Target, a cupin type-1 domain-containing protein from Actinomycetes: MTFISDVTDGFTLGPGEGRPIGHQVNLKVGQEHTPNLLAVECEFAPGFDVGAHSHSTHEEIFYVLEGEVEFFAFQPKVITSEPGSWTQWESKTGQKVTRATPGTVLYVPKGTPHGFRNPGDVKMRFLLVGTPAGHENYQQEIADLLASPPKDEEDLRRAVEEIRRRNHTEQLTPAVRAPSDM

Starting minibinder: RRRRRRDDDDEDAEEAMRMVAYLMVDFVKAMGINRRQRRELMRILREAFEDGLSEEEIARRLRRFFRENGFDERDANEFIAAVLRIVAYVRNR

Computed backbone of the complex, before any changes:
């Protein structure tokens, strides 16, 4: 009889350690370690708005570490497409966008519309955990595209749309990236 | 005191245009900007960046473009704010 066998050792990462993805994401645990868990630390400048979107293949939690975050995770009564319009959305049960501070958690079920932006004047920072692993590939593909974009604007648009399709992500309102993320 | 070189302004303009191109990916769809309007908007921005126009002047040109093309003022202001953040970033690093 074996009490512990055939297990994989874990590891510790110190502050700031991990694998960078672009300028704003630091991968802690992902598909290169396990199929089951994603953990990334993210930071975004004032004015960043990821846009309202959904992921059909994973669920997430956010844990706010620094700054303020406006976020939501619900099916809105009315979907609008204008930039920033999701900040006025409301669910059928009266949920509204939350202005969150450090220690706040957002839970995003699989397929649920969600989004976040930095409404403040300092960086916002959070831990994002997801299951299964693999969403970091979307982040990596976008970062790679931004580092070496096609010259033609229409080709860029098509590339972004294809990356989103491959990664099971539906964009509902515009993403507005902070300059430092580009 | 040292004057900025023209090459530095051209580099800033190219960087700003790259960032604006990415911003446009979602805005075009959300606002219903057609192909002709897209090209004109990018040309207006490139000229403004290359000429080193102030944030105020850039905003004025963009508001005029959106007004002349019948776009909602609130949506136009969101795009303009995003562009001005790009301009400030590029000029201050």
């Amino acid at each position: 009889m074996t009490f512990i066998s055939d297990v994989t050792d874990g590891f510790t990462l110190g502050p700031g350690e991990g694998r960078p993805i672009g300028h704003q994401v630091n991968l802690k645990v992902g598909q290169e370690h396990t199929p089951n868990l994603l953990a990334v630390e993210c930071e975004f400048a004032p004015g960043f708005d990821v846009g309202a979107h959904s992921h059909s293949t994973h669920e997430e939690i956010f844990y706010v570490l620094e700054g303020e975050v406006e976020f939501f995770a619900f099916q809105p009564k009315v979907i609008t497409s204008e930039p920033g319009s999701w900040t006025q959305w409301e669910s059928k049960t009266g949920q509204k966008v939350t202005r969150a501070t450090p220690g706040t958690v957002l839970y995003v079920p699989k397929g649920t519309p969600h989004g976040f932006r930095n409404p403040g004047d300092v960086k916002m920072r959070f831990l994002l955990v997801g299951t299964p692993a693999g969403h970091e590939n979307y982040q990596q593909e976008i970062a790679d595209l931004l580092a070496s974009p096609p010259k033609d604007e229409e080709d860029l648009r098509r590339a972004v749309e294809e990356i989103r399709r491959r990664n099971h992500t539906e964009q509902l309102t515009p993403a507005v990236r902070a300059p430092s993320d580009m | 005191r040292r004057r900025r070189r023209r090459d530095d302004d051209d580099e800033d303009a190219e960087e700003a245009m790259r960032m604006v191109a990415y911003l446009m990916v979602d805005f075009v769809k959300a606002m219903g900007i057609n192909r002709r309007q897209r090209r004109e908007l990018m040309r207006i921005l490139r000229e403004a960046f290359e000429d080193g126009l102030s944030e105020e002047e850039i905003a004025r040109r963009l508001r005029r473009f959106f007004r002349e093309n019948g776009f909602d003022e609130r949506d136009a202001n969101e795009f303009i704010a995003a562009v001005l953040r790009i301009v400030a970033y590029v000029r201050n690093r």

Every structure and binding outcome described here was predicted by computation, not measured.

## Variant 1: R18K+Y22M+V25S

In the binder's first helix, R18 contacted target P149, V25 contacted L156, R157 and V160, and Y22 lay against L146, V160, M182 and R177, hydrogen-bonding to the last. Predicted affinity fell sharply, and no reliable binding mode emerged. Losing both an aromatic ring and a nonpolar valine may have undermined hydrophobic packing.

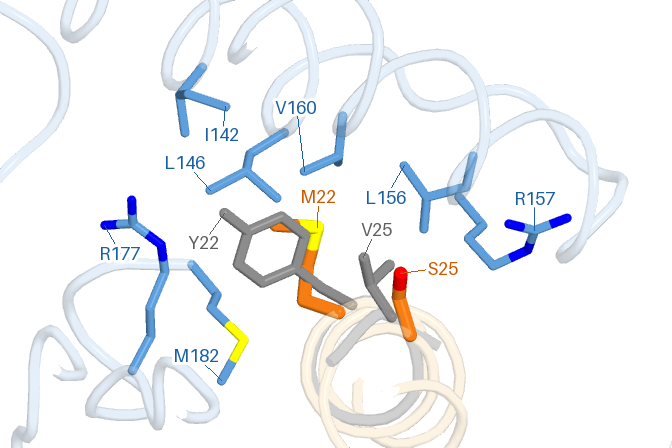
Y22M and V25S overlaid on the earlier pose near target L146, L156 and V160, with old side chains gray, new ones orange and target residues blue. The close-ups each come from a single predicted structure, whose polar contacts are dashed; the description keeps to bonds found in a majority of the models.

## Variant 2: R18K+A21L+D26E+V28S

Binder R18 touched target P149, while A21 and V28 only grazed L156 and E153, respectively. D26 contacted P174, salt-bridged R164 and hydrogen-bonded to the A175 backbone. The modelled interface improved, making this the current lead. K18 and E26 preserved their predecessors' interactions, L21 reached K151 and E153, and S28 hydrogen-bonded to R157. The longer leucine and new hydroxyl plausibly helped, although neither was tested alone.

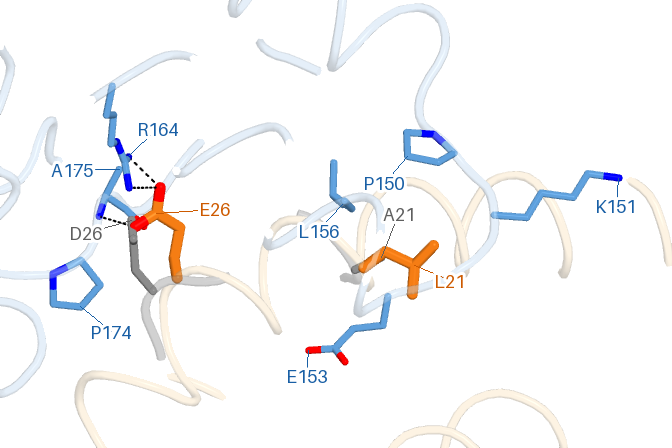
D26E and A21L with target K151, E153, R164 and A175.

## Variant 3: D75V

D75, in the binder's fourth helix, sat against the similarly charged target E82. The mutation was predicted to be harmless but brought no gain, and was not retained. Valine contacted E82 and P83, suggesting that relieving this repulsion mattered little.

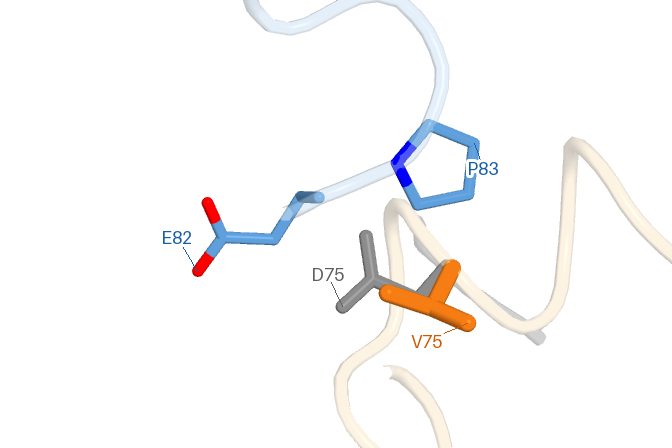
D75V beside target E82 and P83.

## Variant 4: K18L

Binder K18 rested on target loop residue P149. Predicted affinity fell. Leucine only skimmed P149 and K151, perhaps because its branched side chain lacked lysine's reach.

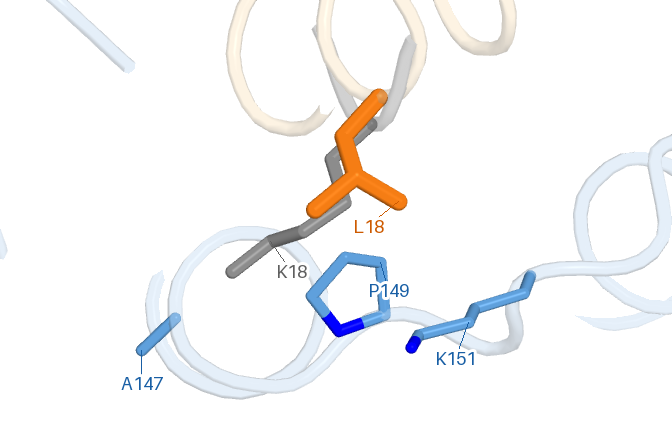
K18L near target P149 and K151.

## Variant 5: M19K

M19, in the binder's first helix, contacted the target's terminal M182. The mutation was predicted to strengthen binding and was carried forward. Lysine lay along P179 and M182 and hydrogen-bonded to their backbones, probably benefiting from an amine that methionine lacks.

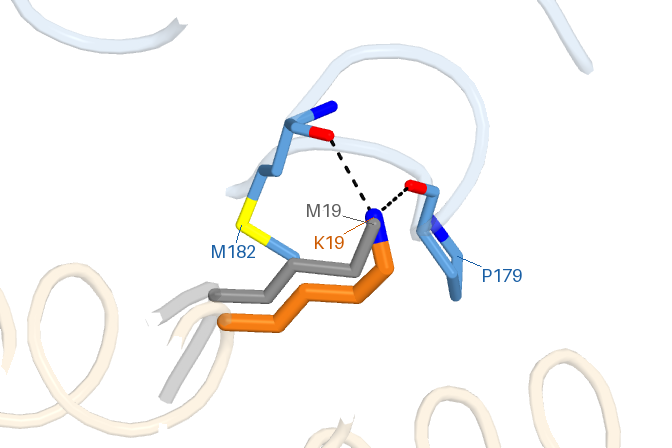
M19K with target P179 and M182.

## Variant 6: L21F+V25G+E78Q+I86V

Binder L21 contacted target K151 and E153, and V25 covered L156, R157 and V160. In the fourth helix, E78 brushed P83 and I86 met P179 and M182. The modelled interface deteriorated severely, with no dependable pose. Glycine could have removed packing and destabilized the helix, but the other mutations may have contributed.

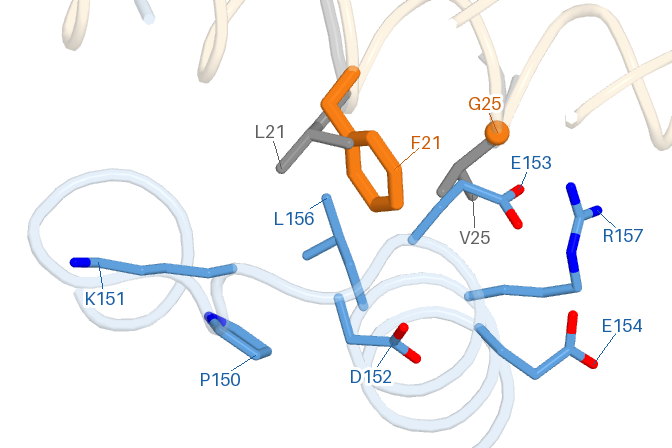
L21F and V25G overlaid on the earlier pose near target K151, E153 and L156.

## Variant 7: Y22F

Binder Y22 contacted target L146, R177 and M182 and hydrogen-bonded to R177. Predicted affinity rose, and F22 entered the current lead. The ring lost R177 but kept L146 and M182 and gained P149 and L156. Without the hydroxyl, it apparently settled better among nonpolar side chains.

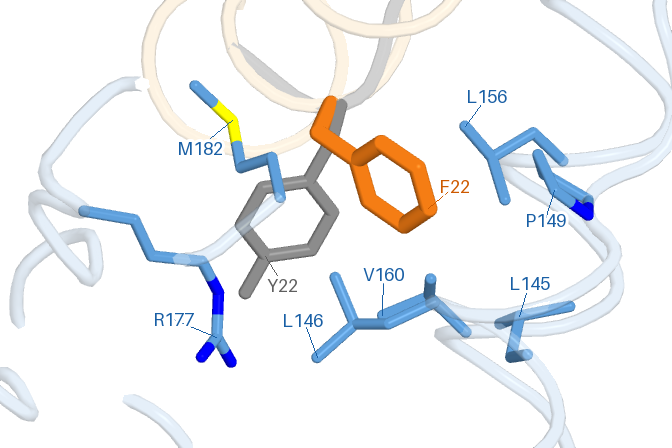
Y22F among target L146, P149, L156 and R177.

## Variant 8: A30R+R38E+Y89Q

Binder A30 touched target P174, Y89 lay on P179 and S180, and second-helix R38 salt-bridged E153 and E154 beside R157. The combination was predicted to be very harmful, and its placement was uncertain. Reversing the charge facing those glutamates was a plausible, unisolated cause.

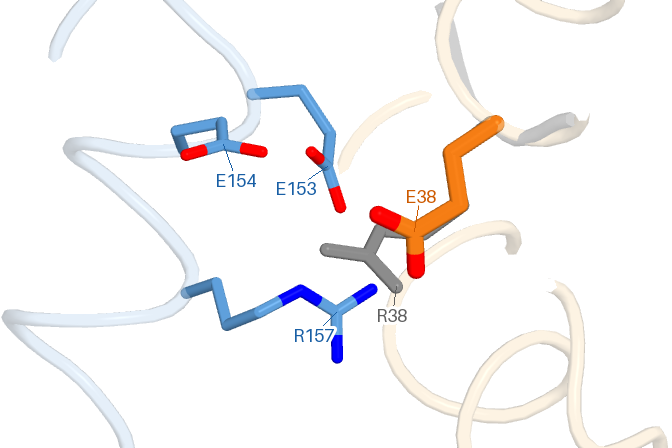
R38E overlaid on the earlier pose beside target E153, E154 and R157.

## Variant 9: L21F+M24L+E26Q

Binder L21 contacted target K151 and E153, M24 grazed E153 and R157, and E26 engaged R164, P174 and A175. Predicted affinity dropped steeply, leaving no trustworthy pose. Neutral glutamine could not preserve the R164 salt bridge, though L21F, shared with variant 6, was also suspect.

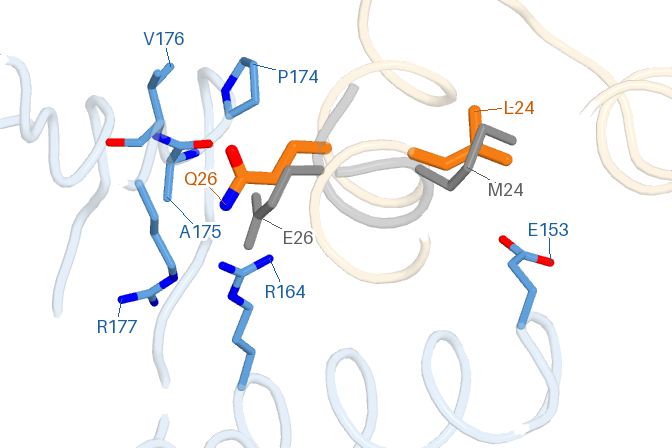
E26Q and M24L overlaid on the earlier pose near target E153, R164 and A175.

## Variant 10: K19H

Binder K19 hydrogen-bonded to the backbone of target P179 and M182. The mutation was predicted to weaken binding. Histidine touched both residues without those bonds, consistent with a need for lysine's long, flexible donor.

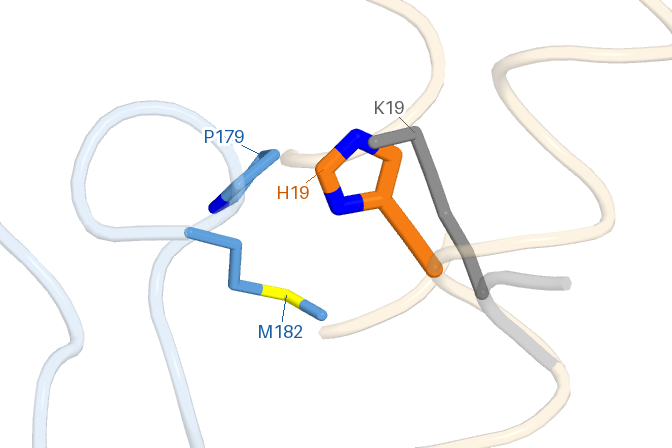
K19H beside target P179 and M182.

## Variant 11: A16I+K29D+R35K+E78R

Binder A16 and K29 had no persistent target partners, R35 contacted target E154, and E78 scarcely reached P83. The modelled interface improved, and all four mutations were kept. D29 salt-bridged R157 despite nearby E161, R78 settled against P83, K35 retained E154, and I16 remained unengaged. The added charge pair and proline contact offered likely explanations, but their effects were not separated.

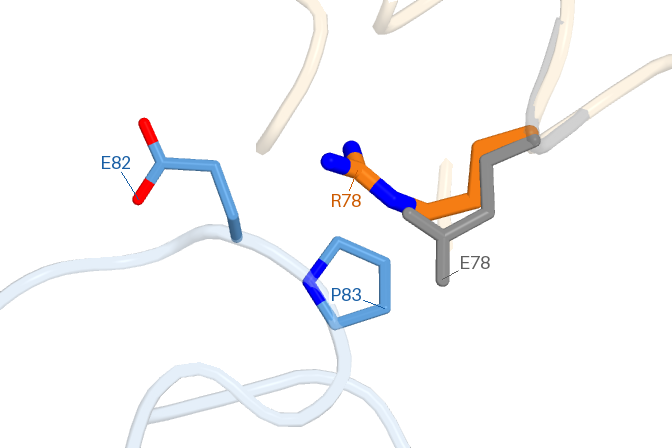
E78R near target E82 and P83.

## Variant 12: E15R+K18Y+F22M+E26Q

Binder E15 brushed target M182, K18 touched P149, F22 nestled among L145, L146, P149 and L156, and E26 bonded to R164 and A175. Binding was predicted to weaken greatly, and the pose became unreliable. As in variants 1 and 9, respectively, losing the ring or the acid may have been responsible.

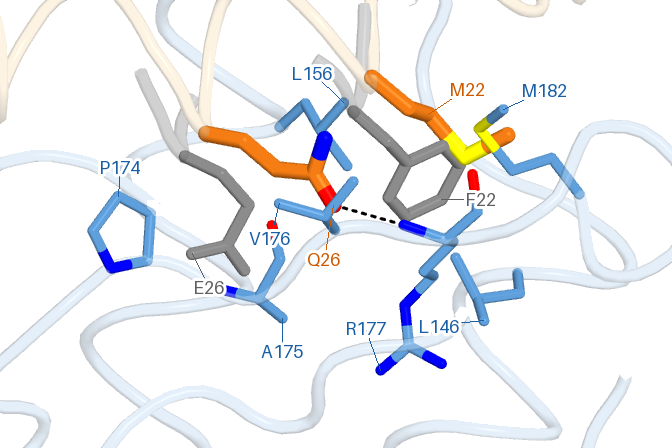
F22M and E26Q with target L146, L156 and A175.

## Variant 13: K19R+V25S+E26L+A30M

Binder K19 bonded to the target's C-terminal backbone, V25 contacted L156, R157 and V160, E26 paired with R164, and A30 touched P174. The modelled interface deteriorated drastically, without a credible pose. A polar residue at a largely nonpolar patch and a nonpolar one facing arginine probably both fitted poorly.

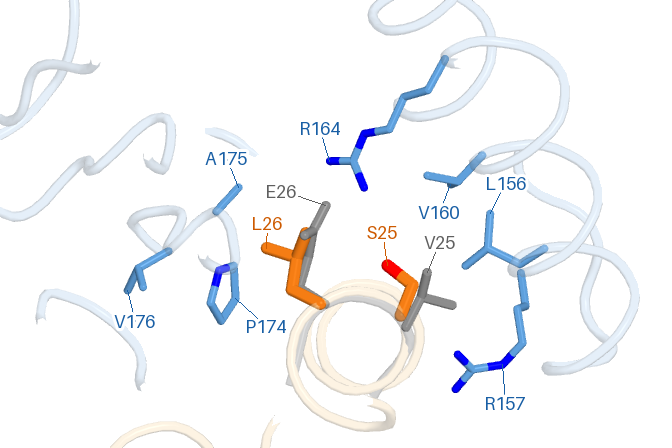
E26L and V25S overlaid on the earlier pose near target L156, V160 and R164.

## Variant 14: M24Q

Binder M24 made only glancing contact with target E153 and R157. The mutation was predicted to be harmful. Glutamine was equally peripheral, so local contacts did not explain the result, although binder K19 lost its bond to P179 and F27 its contact with P174.

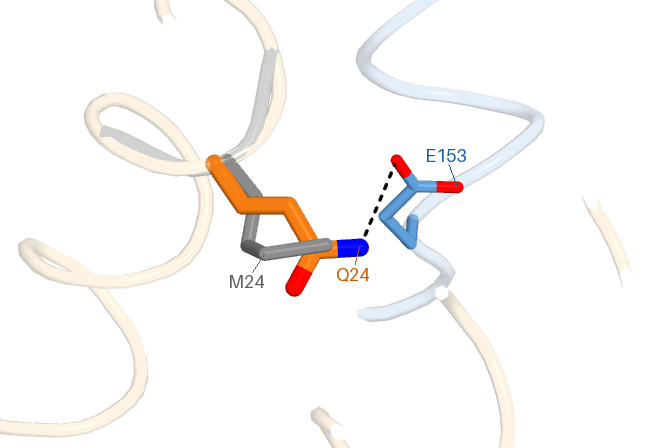
M24Q beside target E153.

## Variant 15: K18Y+F22V+F27L

Binder K18 touched target P149, F22 contacted L145, L146, P149 and L156, and F27 lay against P83, P174 and V176. Predicted affinity fell substantially. Y18 contacted P149 and K151, but V22 reached only L146 and M182, and L27 lost V176. The smaller side chains probably underfilled both nonpolar sites.

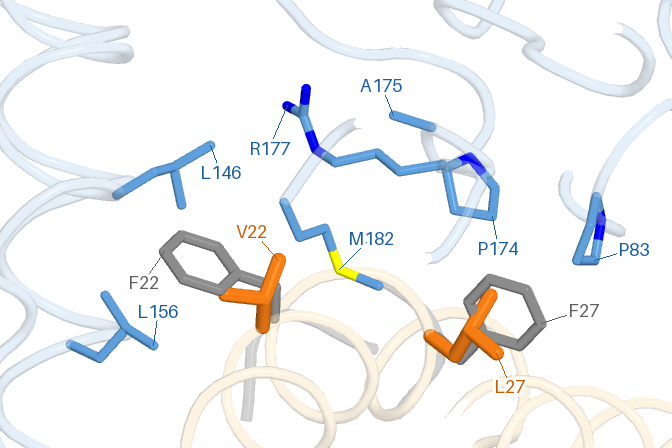
F22V and F27L with target P83, L146, L156 and P174.

## Variant 16: F27Y

Binder F27 contacted target loop residues P83, P174 and V176. Predicted affinity was essentially unchanged, and the current lead stood. Tyrosine kept the same partners, suggesting that the hydroxyl was tolerated but added nothing.

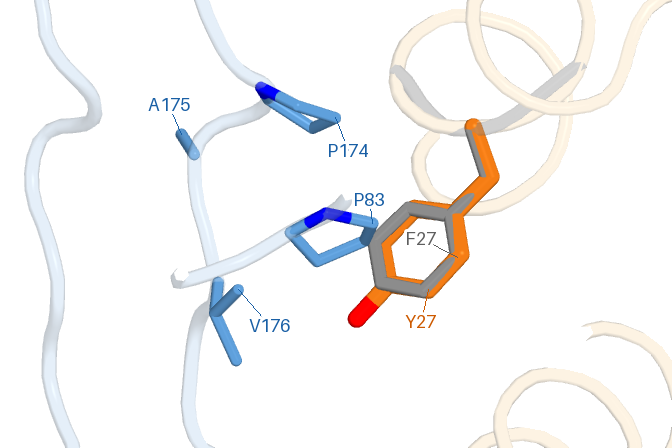
F27Y among target P83, P174 and V176.

## Variant 17: R1K+M42V+A82H

Binder R1 and fourth-helix A82 lacked stable target contacts, while second-helix M42 touched target E153. The combination was predicted to be helpful and was adopted. V42 retained E153, H82 just reached V176, and K1 stayed unengaged. These contacts did not clearly account for the gain.

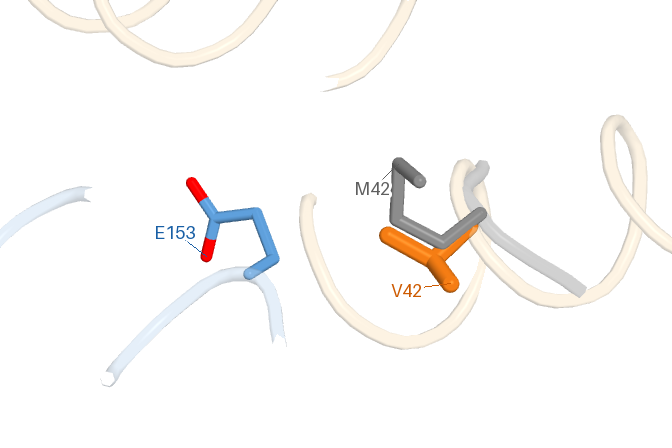
M42V beside target E153.

## Final design and target preferences

Variant 17 was the best overall, combining the mutations of variants 2, 5, 7, 11 and 17. Its interface was confidently modelled, with predicted binding far stronger than at the start.

Final minibinder: KRRRRRDDDDEDAEEIMKKVLFLMVEFSDAMGINKRQRRELVRILREAFEDGLSEEEIARRLRRFFRENGFDERDANRFIAHVLRIVAYVRNR

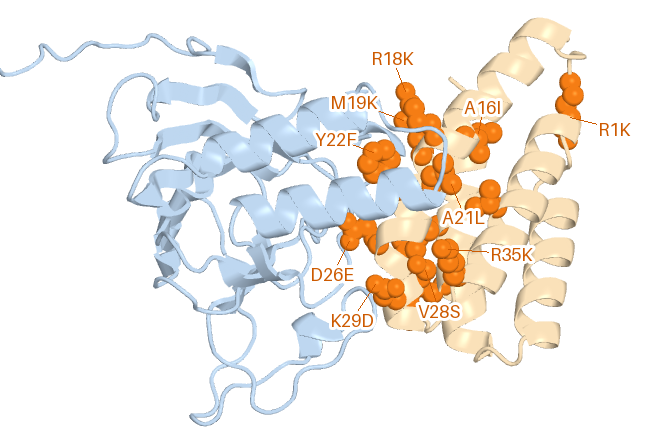
The final complex, with the target pale blue, the binder pale orange and side chains differing from the start as orange spheres.

The predictions favored a nonpolar core on the binder's first helix: phenylalanine at 22 against target L145, L146, P149 and L156, valine at 25 against L156 and V160, and either phenylalanine or tyrosine at 27 against P83, P174 and V176. Single mutations also supported lysine at 18, along target P149, and at 19, bonding to the C-terminal backbone.

Around this core, the favored designs matched the target's charges, with binder E26 facing R164, D29 and S28 facing R157, and R38 facing E153 and E154. Binder L21 rested on target E153, while the fourth helix covered P83 through R78 and P179 through R85, I86 and Y89. Evidence for these positions was less direct, since none was mutated alone.

The predictions argued against K18L, K19H and M24Q individually. They also disfavored combinations that removed the ring at 22, placed serine or glycine at 25, neutralized 26, reversed the charge at 38 or introduced phenylalanine at 21.